The target is a bacterial 6,7-dimethyl-8-ribityllumazine synthase.

Target sequence: MPKFIEGNLDAKGLTFGIVVSRFNSFICERLLEGAIDALVRHGANETDITVARIPGAFEIPLAAKTMAASQKFDAVICLGAVIRGSTPHFEYVSSEVSKGVASVSLESGLPIAFGVLTTDTIEQAVERAGTKAGNKGFEAAVTAIETVNVIKAMK

Starting minibinder sequence: SNPFEGLSGEEREALQIEKDRRYYQDALRYYTRELIEAIRRGDSEQRVQQLREAVKVAIRGLERL

In silico complex, binder last:
Amino acid sequence: MPKFIEGNLDAKGLTFGIVVSRFNSFICERLLEGAIDALVRHGANETDITVARIPGAFEIPLAAKTMAASQKFDAVICLGAVIRGSTPHFEYVSSEVSKGVASVSLESGLPIAFGVLTTDTIEQAVERAGTKAGNKGFEAAVTAIETVNVIKAMK
Amino acid sequence: SNPFEGLSGEEREALQIEKDRRYYQDALRYYTRELIEAIRRGDSEQRVQQLREAVKVAIRGLERL
Repeated sequence: MPKFIEGNLDAKGLTFGIVVSRFNSFICERLLEGAIDALVRHGANETDITVARIPGAFEIPLAAKTMAASQKFDAVICLGAVIRGSTPHFEYVSSEVSKGVASVSLESGLPIAFGVLTTDTIEQAVERAGTKAGNKGFEAAVTAIETVNVIKAMK
Repeated sequence: SNPFEGLSGEEREALQIEKDRRYYQDALRYYTRELIEAIRRGDSEQRVQQLREAVKVAIRGLERL
């Protein structure tokens, strides 16, 4: 029978950095509310949560790297909204943000949860930021908690 | 049978509908304000159209409830 290593959802005593984009700020502020709610609901102290607001999703990887390099956090949560529009840059922004965040996480060894909405329509993004269809920020925070705990259990 | 399960389920659904109503009402207020400001500033037609679509999304969300 194999041994299973699992991470619980207890955030007690953990510290979190949150990077949130100001672009599409209605959506992004709802993502932030969901992330904080998830952390607190799972036992985090509000005073152990640090939020950095940045201009847009493109700036997320640098901000995440800055938080990781500070060594102040058990995990980082990245929040943003990249919505396909009439501009030709959607594919570049969505790809560069996801690749950049993944690179920072591997380089630093720090759990970094990706709560950046990448959608074809604004309706899809609005629905994923706080309706009964869910909140991507909440989901990313839960992923951060579990990932911290499973990696700790692996060591 | 547990009589509280039926009442709890109905109460949860009603609470979720009210949360969704407030969410779309907040979106409608926010995007309508942004649209008016964008028009007054003379923002690009592309920006104005994105905000018109966002207003429509909020209205459609309210209509589905």

All structures and outcomes here are computed predictions, not experimental measurements.

## Variant 1: D20Y

The binder's Asp20, in helix 1, rests against the target's Thr131 and hydrogen-bonds to the backbone of Lys132. Due to D20Y, the predicted interaction is severely undermined. The variant cannot be placed reliably on the target. In this setting, a bulky ring may be a poor substitute for a short hydrogen-bond acceptor.

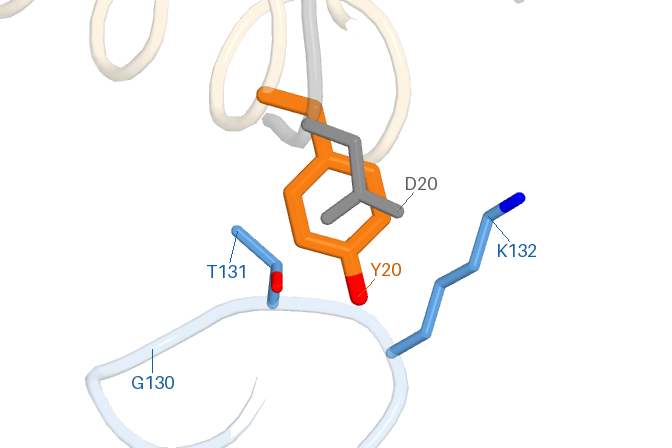
D20Y beside target Gly130, Thr131 and Lys132, with the old side chain gray, the new one orange and target residues blue. These views use one predicted model apiece and draw its polar contacts as dashes; the discussion ignores those that don't recur across predictions.

## Variant 2: D20Q+Y24E

The binder's Asp20 and Tyr24, a helical turn apart, both touch the target's loop residue Thr131. Next to the starting design, D20Q+Y24E is predicted to bind much worse. No dependable pose emerges. Disturbing two contacts with one loop may be too much, though the replacements cannot be judged separately.

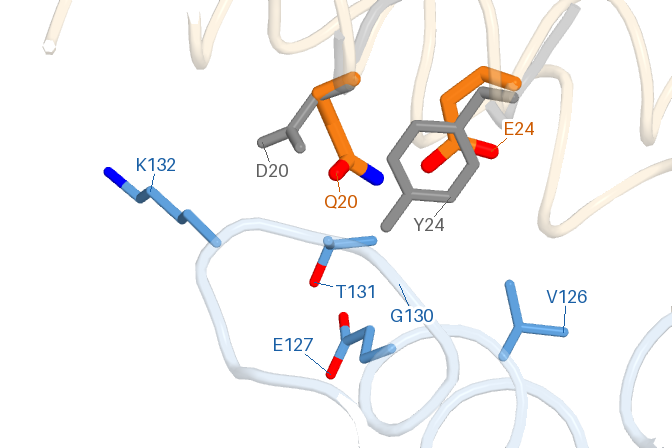
D20Q+Y24E laid onto the earlier design's pose, near target Val126, Thr131 and Lys132.

## Variant 3: D26E+R64M

The binder's Asp26 grazes the target's Phe26, while Arg64, in helix 2, forms salt bridges with the target's Glu123 and Glu127. The predicted verdict on D26E+R64M is a loss. Glu26 gains a salt bridge to the target's Arg30, but Met64 holds no lasting contact. One new charge pair perhaps fails to repay the two removed.

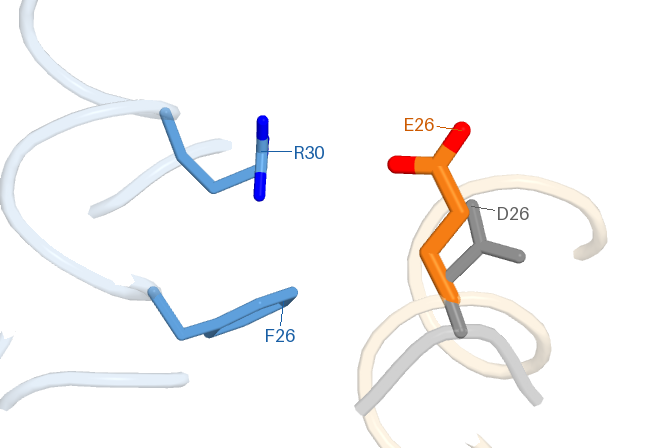
D26E near target Phe26 and Arg30.

## Variant 4: D20E+Y23I

Alongside Asp20, the binder's Tyr23 lies against the target's Phe26, Arg30, Val126 and loop residues Ala129 to Thr131, and hydrogen-bonds to the Val126 backbone. Against the starting design, D20E+Y23I likely wins on binding, and it becomes the best design so far.

Glu20 still touches the target's Thr131, and Ile23 retains Phe26, Arg30, Gly130 and Thr131. Both backbone hydrogen bonds go, as does the binder's Arg64 salt bridge to Glu123. However, the binder's Tyr24 and Gln50 gain hydrogen bonds to the target's Thr131 and Ser86, respectively. A smaller residue at 23 may let the helices settle differently, but neither replacement can take sole credit.

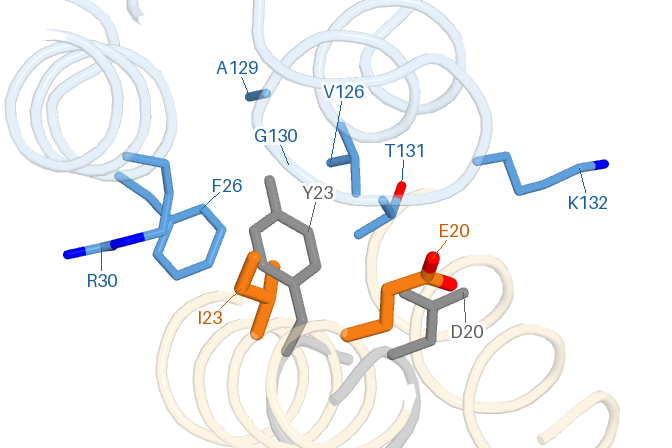
D20E+Y23I among target Phe26, Arg30, Val126 and Ala129 to Lys132.

## Variant 5: I23M+A54I

The binder's Ile23 sits between the target's Phe26 and Thr131, and its Ala54, in helix 2, touches the target's Ile122. The I23M+A54I variant's predicted engagement fades sharply. It has no trustworthy pose. Either the longer methionine or the bulkier isoleucine could crowd the interface.

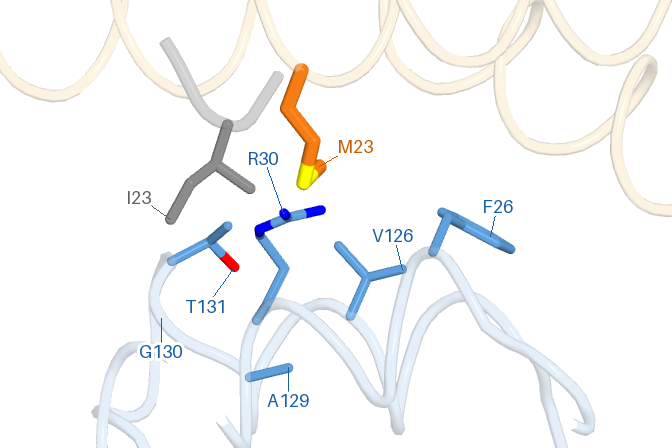
I23M near target Phe26, Arg30, Gly130 and Thr131.

## Variant 6: Y31F+Q50F

The binder's Tyr31 touches the target's Phe26 and Ile122, while its Gln50 touches Ile122 and hydrogen-bonds to Ser86. Y31F+Q50F is predicted to bind more tightly than the best design so far, and both replacements are kept. Phe31 stays on the target's Phe26, and Phe50 lies against Ser86 and Ile122, although the binder's Ala54 loses its contact. Nonpolar rings plausibly suit these two hydrophobic target side chains.

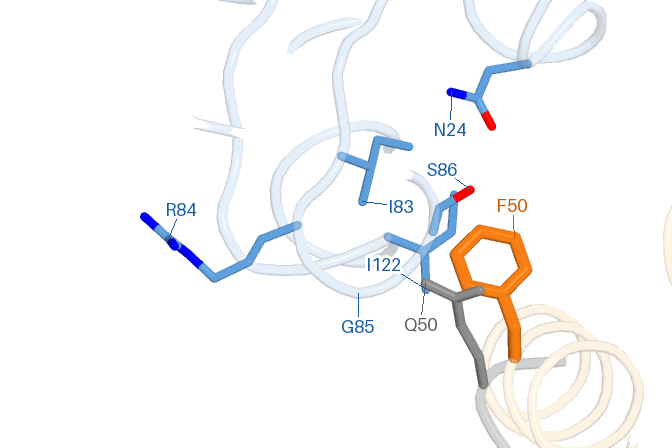
Q50F near target Ile83, Gly85, Ser86 and Ile122.

## Variant 7: F4H

The binder's Phe4, in the N-terminal loop, has no consistent contact with the target. Due to F4H, the predicted interaction is reinforced, making this the best design so far. His4 only brushes the target's Arg41, and the binder's Ala54 returns to the target's Ile122. These small shifts do not clearly explain the gain.

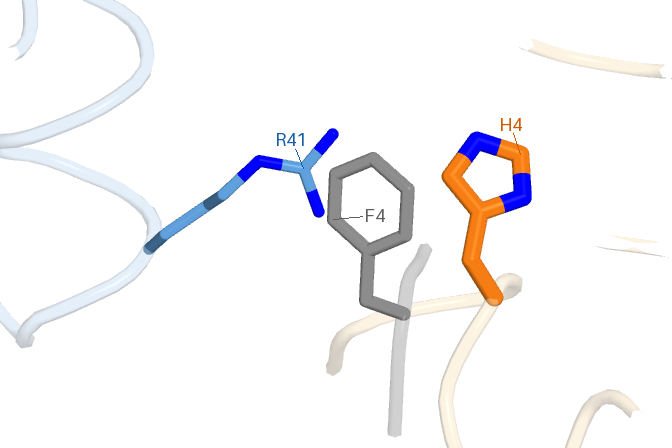
F4H near target Arg41.

## Variant 8: R22M+F50I

The binder's Arg22 makes no regular target contact, whereas Phe50 spans the target's Ser86 and Ile122. Next to the best design so far, R22M+F50I is expected to bind far worse. Met22 also stays clear of the target. Ile50 touches the target's Gly85 and Ser86 but misses Ile122, which the binder's Glu53 loses too. Shorter reach at 50 is a plausible cause, though Met22 may contribute.

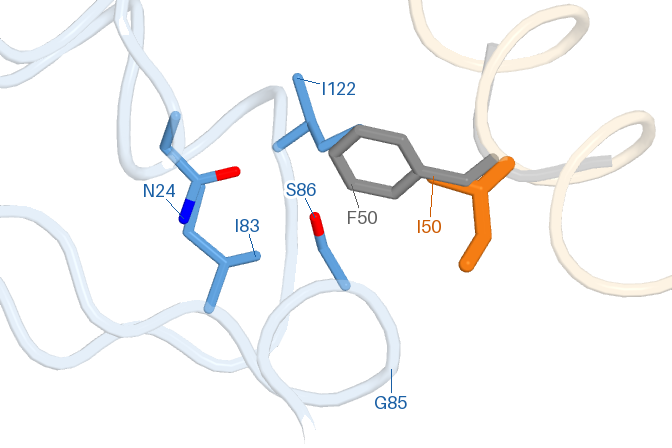
F50I near target Gly85, Ser86 and Ile122.

## Variant 9: F31L+F50L

The binder's Phe31 meets the target's Phe26, and its Phe50 meets Ser86 and Ile122. The computed verdict on F31L+F50L is a heavy loss. No convincing complex is found. Leucine is still hydrophobic, so the size or flat shape of at least one ring probably matters.

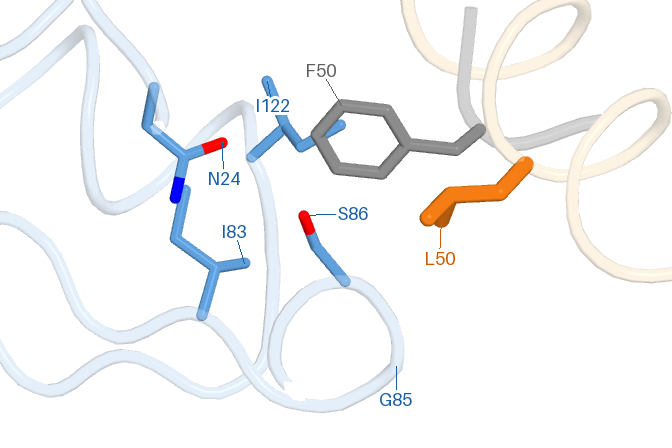
F50L near target Gly85, Ser86 and Ile122.

## Variant 10: I23K+A54G

The binder's Ile23 contacts the target's Phe26, Arg30, Gly130 and Thr131, and its Ala54 contacts Ile122. Against the best design so far, I23K+A54G likely loses on binding by a wide margin. Its placement is uncertain. Lysine may bring an unwelcome charge near the target's Arg30, while glycine removes a methyl group and could loosen helix 2.

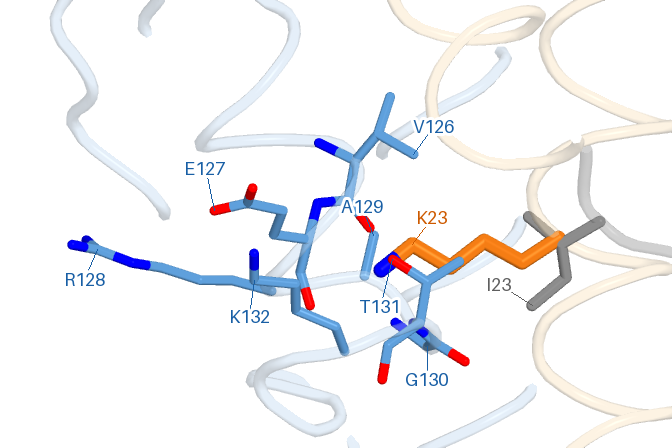
I23K laid onto the earlier design's pose, beside target Val126 to Lys132.

## Variant 11: A54V

The binder's Ala54 presents just a methyl group to the target's Ile122. The A54V variant's engagement likely drops steeply. Val54 still touches Ile122, but in helix 1 the binder's Asp26 and Tyr30 leave the target's Phe26, and Tyr30 loses its hydrogen bond to the target's Ser25. The extra bulk seems to lever the other helix away.

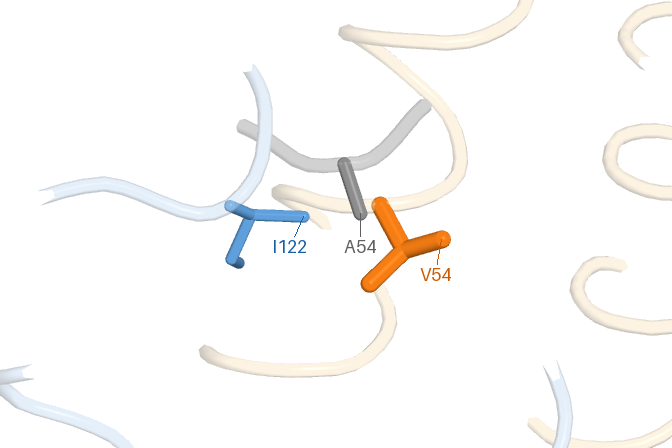
A54V against target Ile122.

## Variant 12: E20Y

The binder's Glu20 leans on the target's Thr131. E20Y is predicted to bind about as tightly as the best design so far and is not kept. Tyr20 hydrogen-bonds to the target's Thr131 backbone and touches Lys132, while the binder's Ile23 loses the target's Phe26, so the effects may cancel. Tyrosine here fared badly in the starting design, which suggests that its fit depends on neighbors such as residue 23.

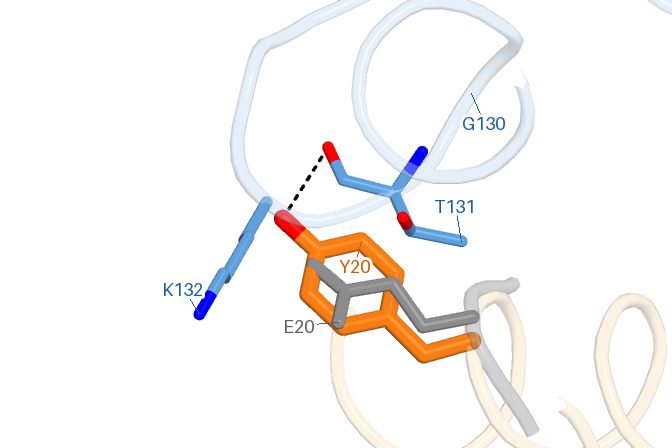
E20Y beside target Gly130, Thr131 and Lys132.

## Variant 13: I23E+E53Q

The binder's Ile23 offers a nonpolar surface to the target's Phe26 and the Gly130–Thr131 loop, and its Glu53 lies against Ile122. Due to I23E+E53Q, the modelled interaction is greatly weakened. No reliable pose results. A partly buried carboxylate at 23 could be costly even near the target's Arg30, but Gln53 is not cleared of blame.

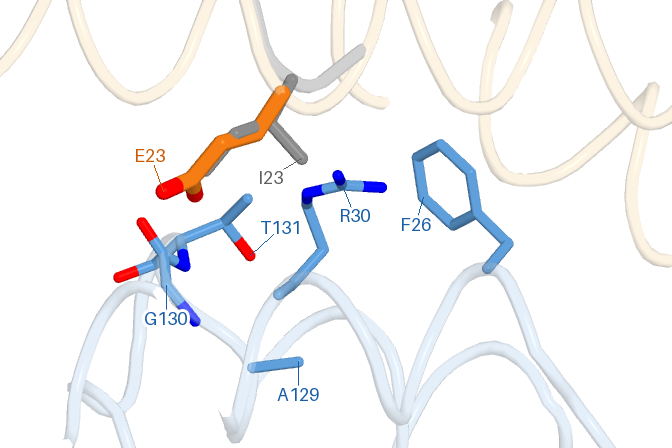
I23E laid onto the earlier design's pose, near target Phe26, Arg30 and Thr131.

## Variant 14: Y24S+R64W

The binder's Tyr24 covers the target's Val126 and Thr131 and hydrogen-bonds to the latter. Its Arg64 now only skims the target's Lys132. Next to the best design so far, Y24S+R64W is predicted to bind much worse. Neither new residue holds a target contact, and a new hydrogen bond from the binder's His4 to the target's Arg41 does not compensate. Losing the tyrosine is the likelier cause, since it contributed far more contact.

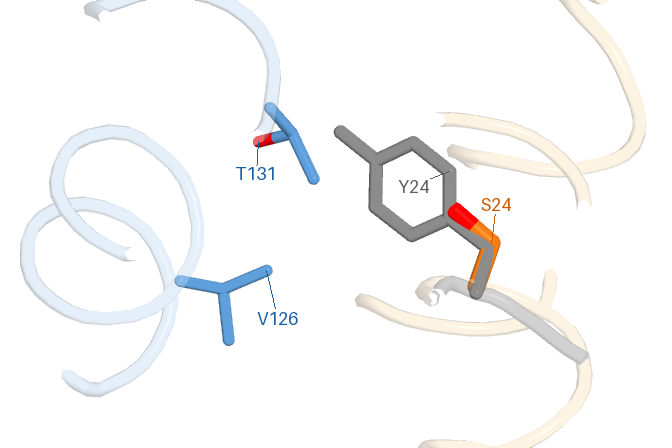
Y24S near target Val126 and Thr131.

## Variant 15: D26E+R64G

The binder's Asp26 now rests on the target's Phe26, and Arg64 lies at the fringe near the target's Lys132. The predicted verdict on D26E+R64G is neutral, and neither replacement is kept. Glu26 preserves the Phe26 contact, while Gly64 makes none. Unlike in variant 3, the arginine has no salt bridges to lose, which may explain the tolerance.

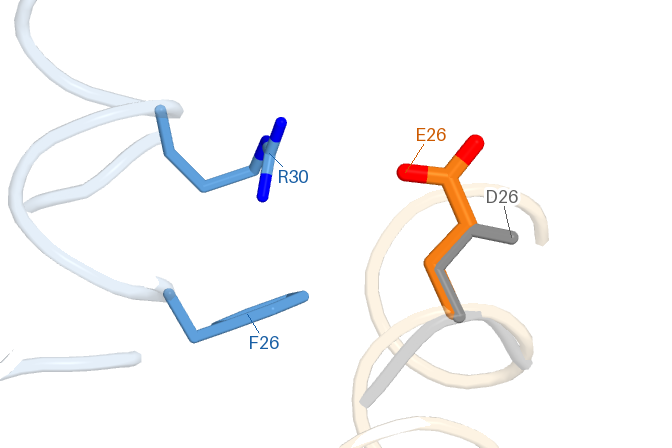
D26E near target Phe26 and Arg30.

## Variant 16: Y30F+F50S

The binder's Tyr30 hydrogen-bonds to the target's Ser25 and touches Phe26, while its Phe50 covers Ser86 and Ile122. Against the best design so far, Y30F+F50S likely loses on binding. Phe30 keeps the ring contact but lacks the hydroxyl for Ser25. Ser50 hydrogen-bonds to Ser86, yet both it and the binder's Glu53 miss Ile122. Either loss could account for the result.

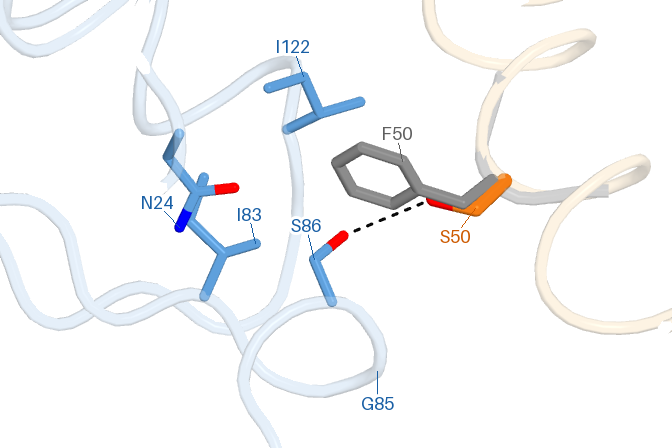
F50S near target Gly85, Ser86 and Ile122.

## Variant 17: F31Y

The binder's Phe31 sits against the target's Phe26, and F31Y restores the original residue. This variant's engagement likely fades. Tyr31 still meets Phe26, but the binder's Glu53 and Val57 lose the target's Ile122 and Val126, respectively. The hydroxyl may disturb the seating of helix 2, suggesting that Y31F contributed to the gain in variant 6.

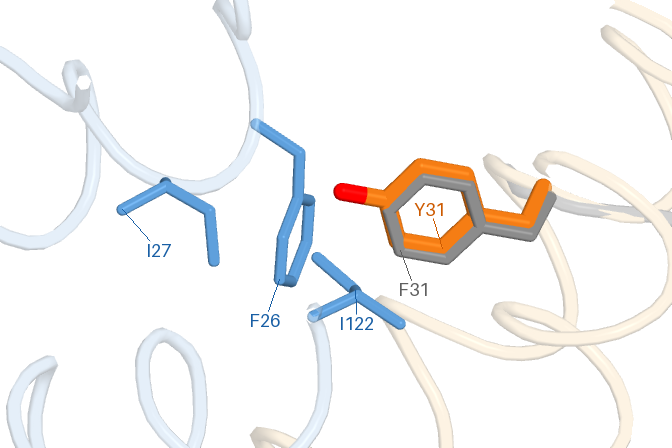
F31Y near target Phe26, Ile27 and Ile122.

## Variant 18: D26A

The binder's Asp26 flanks the target's Phe26. D26A is predicted to bind far less tightly than the best design so far. The binder adopts a different pose, with Ala26 only brushing the target's Ile122, Glu123 and Val126. Since glutamate was tolerated in variant 15, a larger or acidic side chain may help fix the orientation.

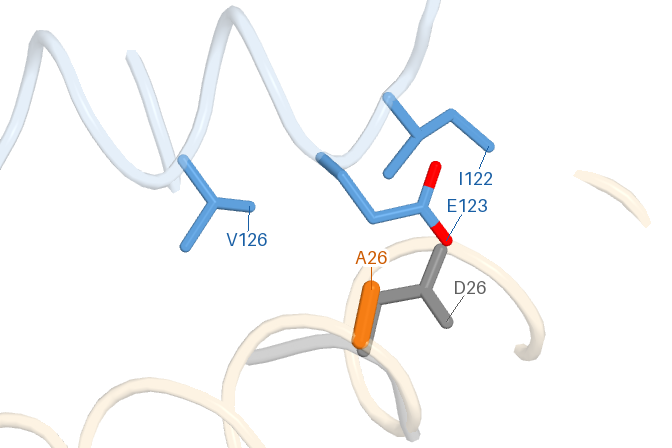
D26A with the old binder laid onto the new pose, near target Ile122, Glu123 and Val126.

## Variant 19: I23V

The binder's Ile23 touches the target's Phe26, Arg30, Gly130 and Thr131. With I23V, the predicted interaction is essentially undisturbed, and Ile23 is retained. Val23 gives up Arg30 and Gly130 but keeps Phe26 and Thr131, which suggests that a compact, branched side chain is enough.

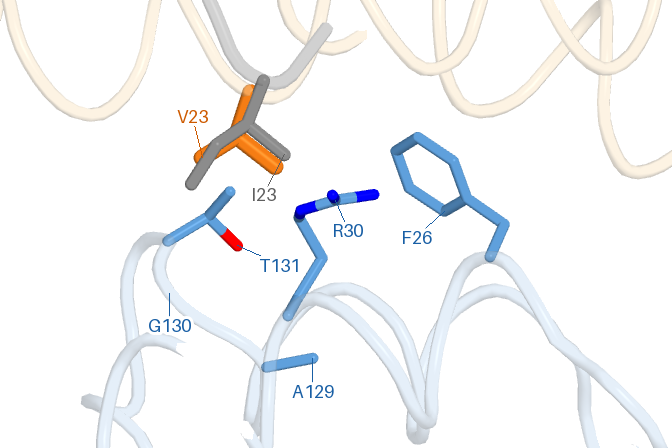
I23V near target Phe26, Arg30, Gly130 and Thr131.

## Overall best design

The best design is variant 7, which carries F4H+D20E+Y23I+Y31F+Q50F. It has a confidently modelled interface and is predicted to bind far better than the starting design.

Final sequence: SNPHEGLSGEEREALQIEKERRIYQDALRYFTRELIEAIRRGDSEQRVQFLREAVKVAIRGLERL

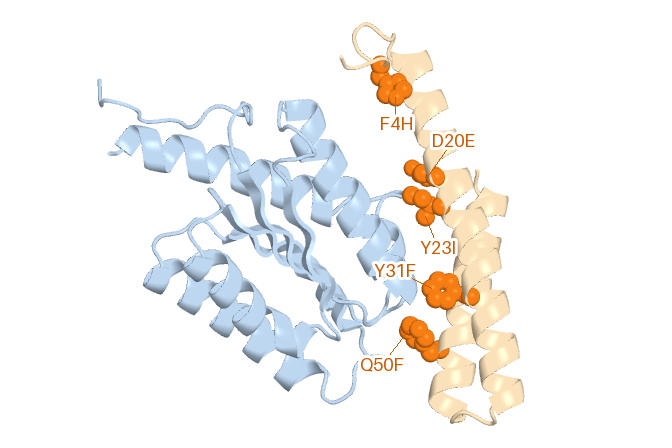
The final complex, with the target pale blue, the binder pale orange and side chains that differ from the start as orange spheres.

## What the target wants

The predictions favor a binder that surrounds the target's Phe26. Helix 1 does this with a branched hydrophobic residue at 23 (Ile or Val), an acid at 26, Ala27, Tyr30 and Phe31. Tyr30 also hydrogen-bonds to the target's Ser25, and Phe is preferred over Tyr at 31. The target's Thr131 is met by the binder's Tyr24 and by residue 20, where Glu and Tyr do equally well in the improved design.

On helix 2, the predictions favor Phe50 across the target's Ser86 and Ile122, with Glu53 and a small Ala54 also against Ile122. The binder's Val57 touches the target's Glu123 and Val126, and Arg60 forms a salt bridge with Glu123. Away from this core, His is favored over Phe at binder position 4 for unclear reasons, and Arg64 appears dispensable in the final design.

The clearest replacements to avoid are Val at 54, Ala at 26 and Tyr at 31, each predicted to weaken binding on its own. Charged residues or methionine at 23, loss of Tyr24 and smaller residues at 50 also look unfavorable, though they appear only alongside other replacements.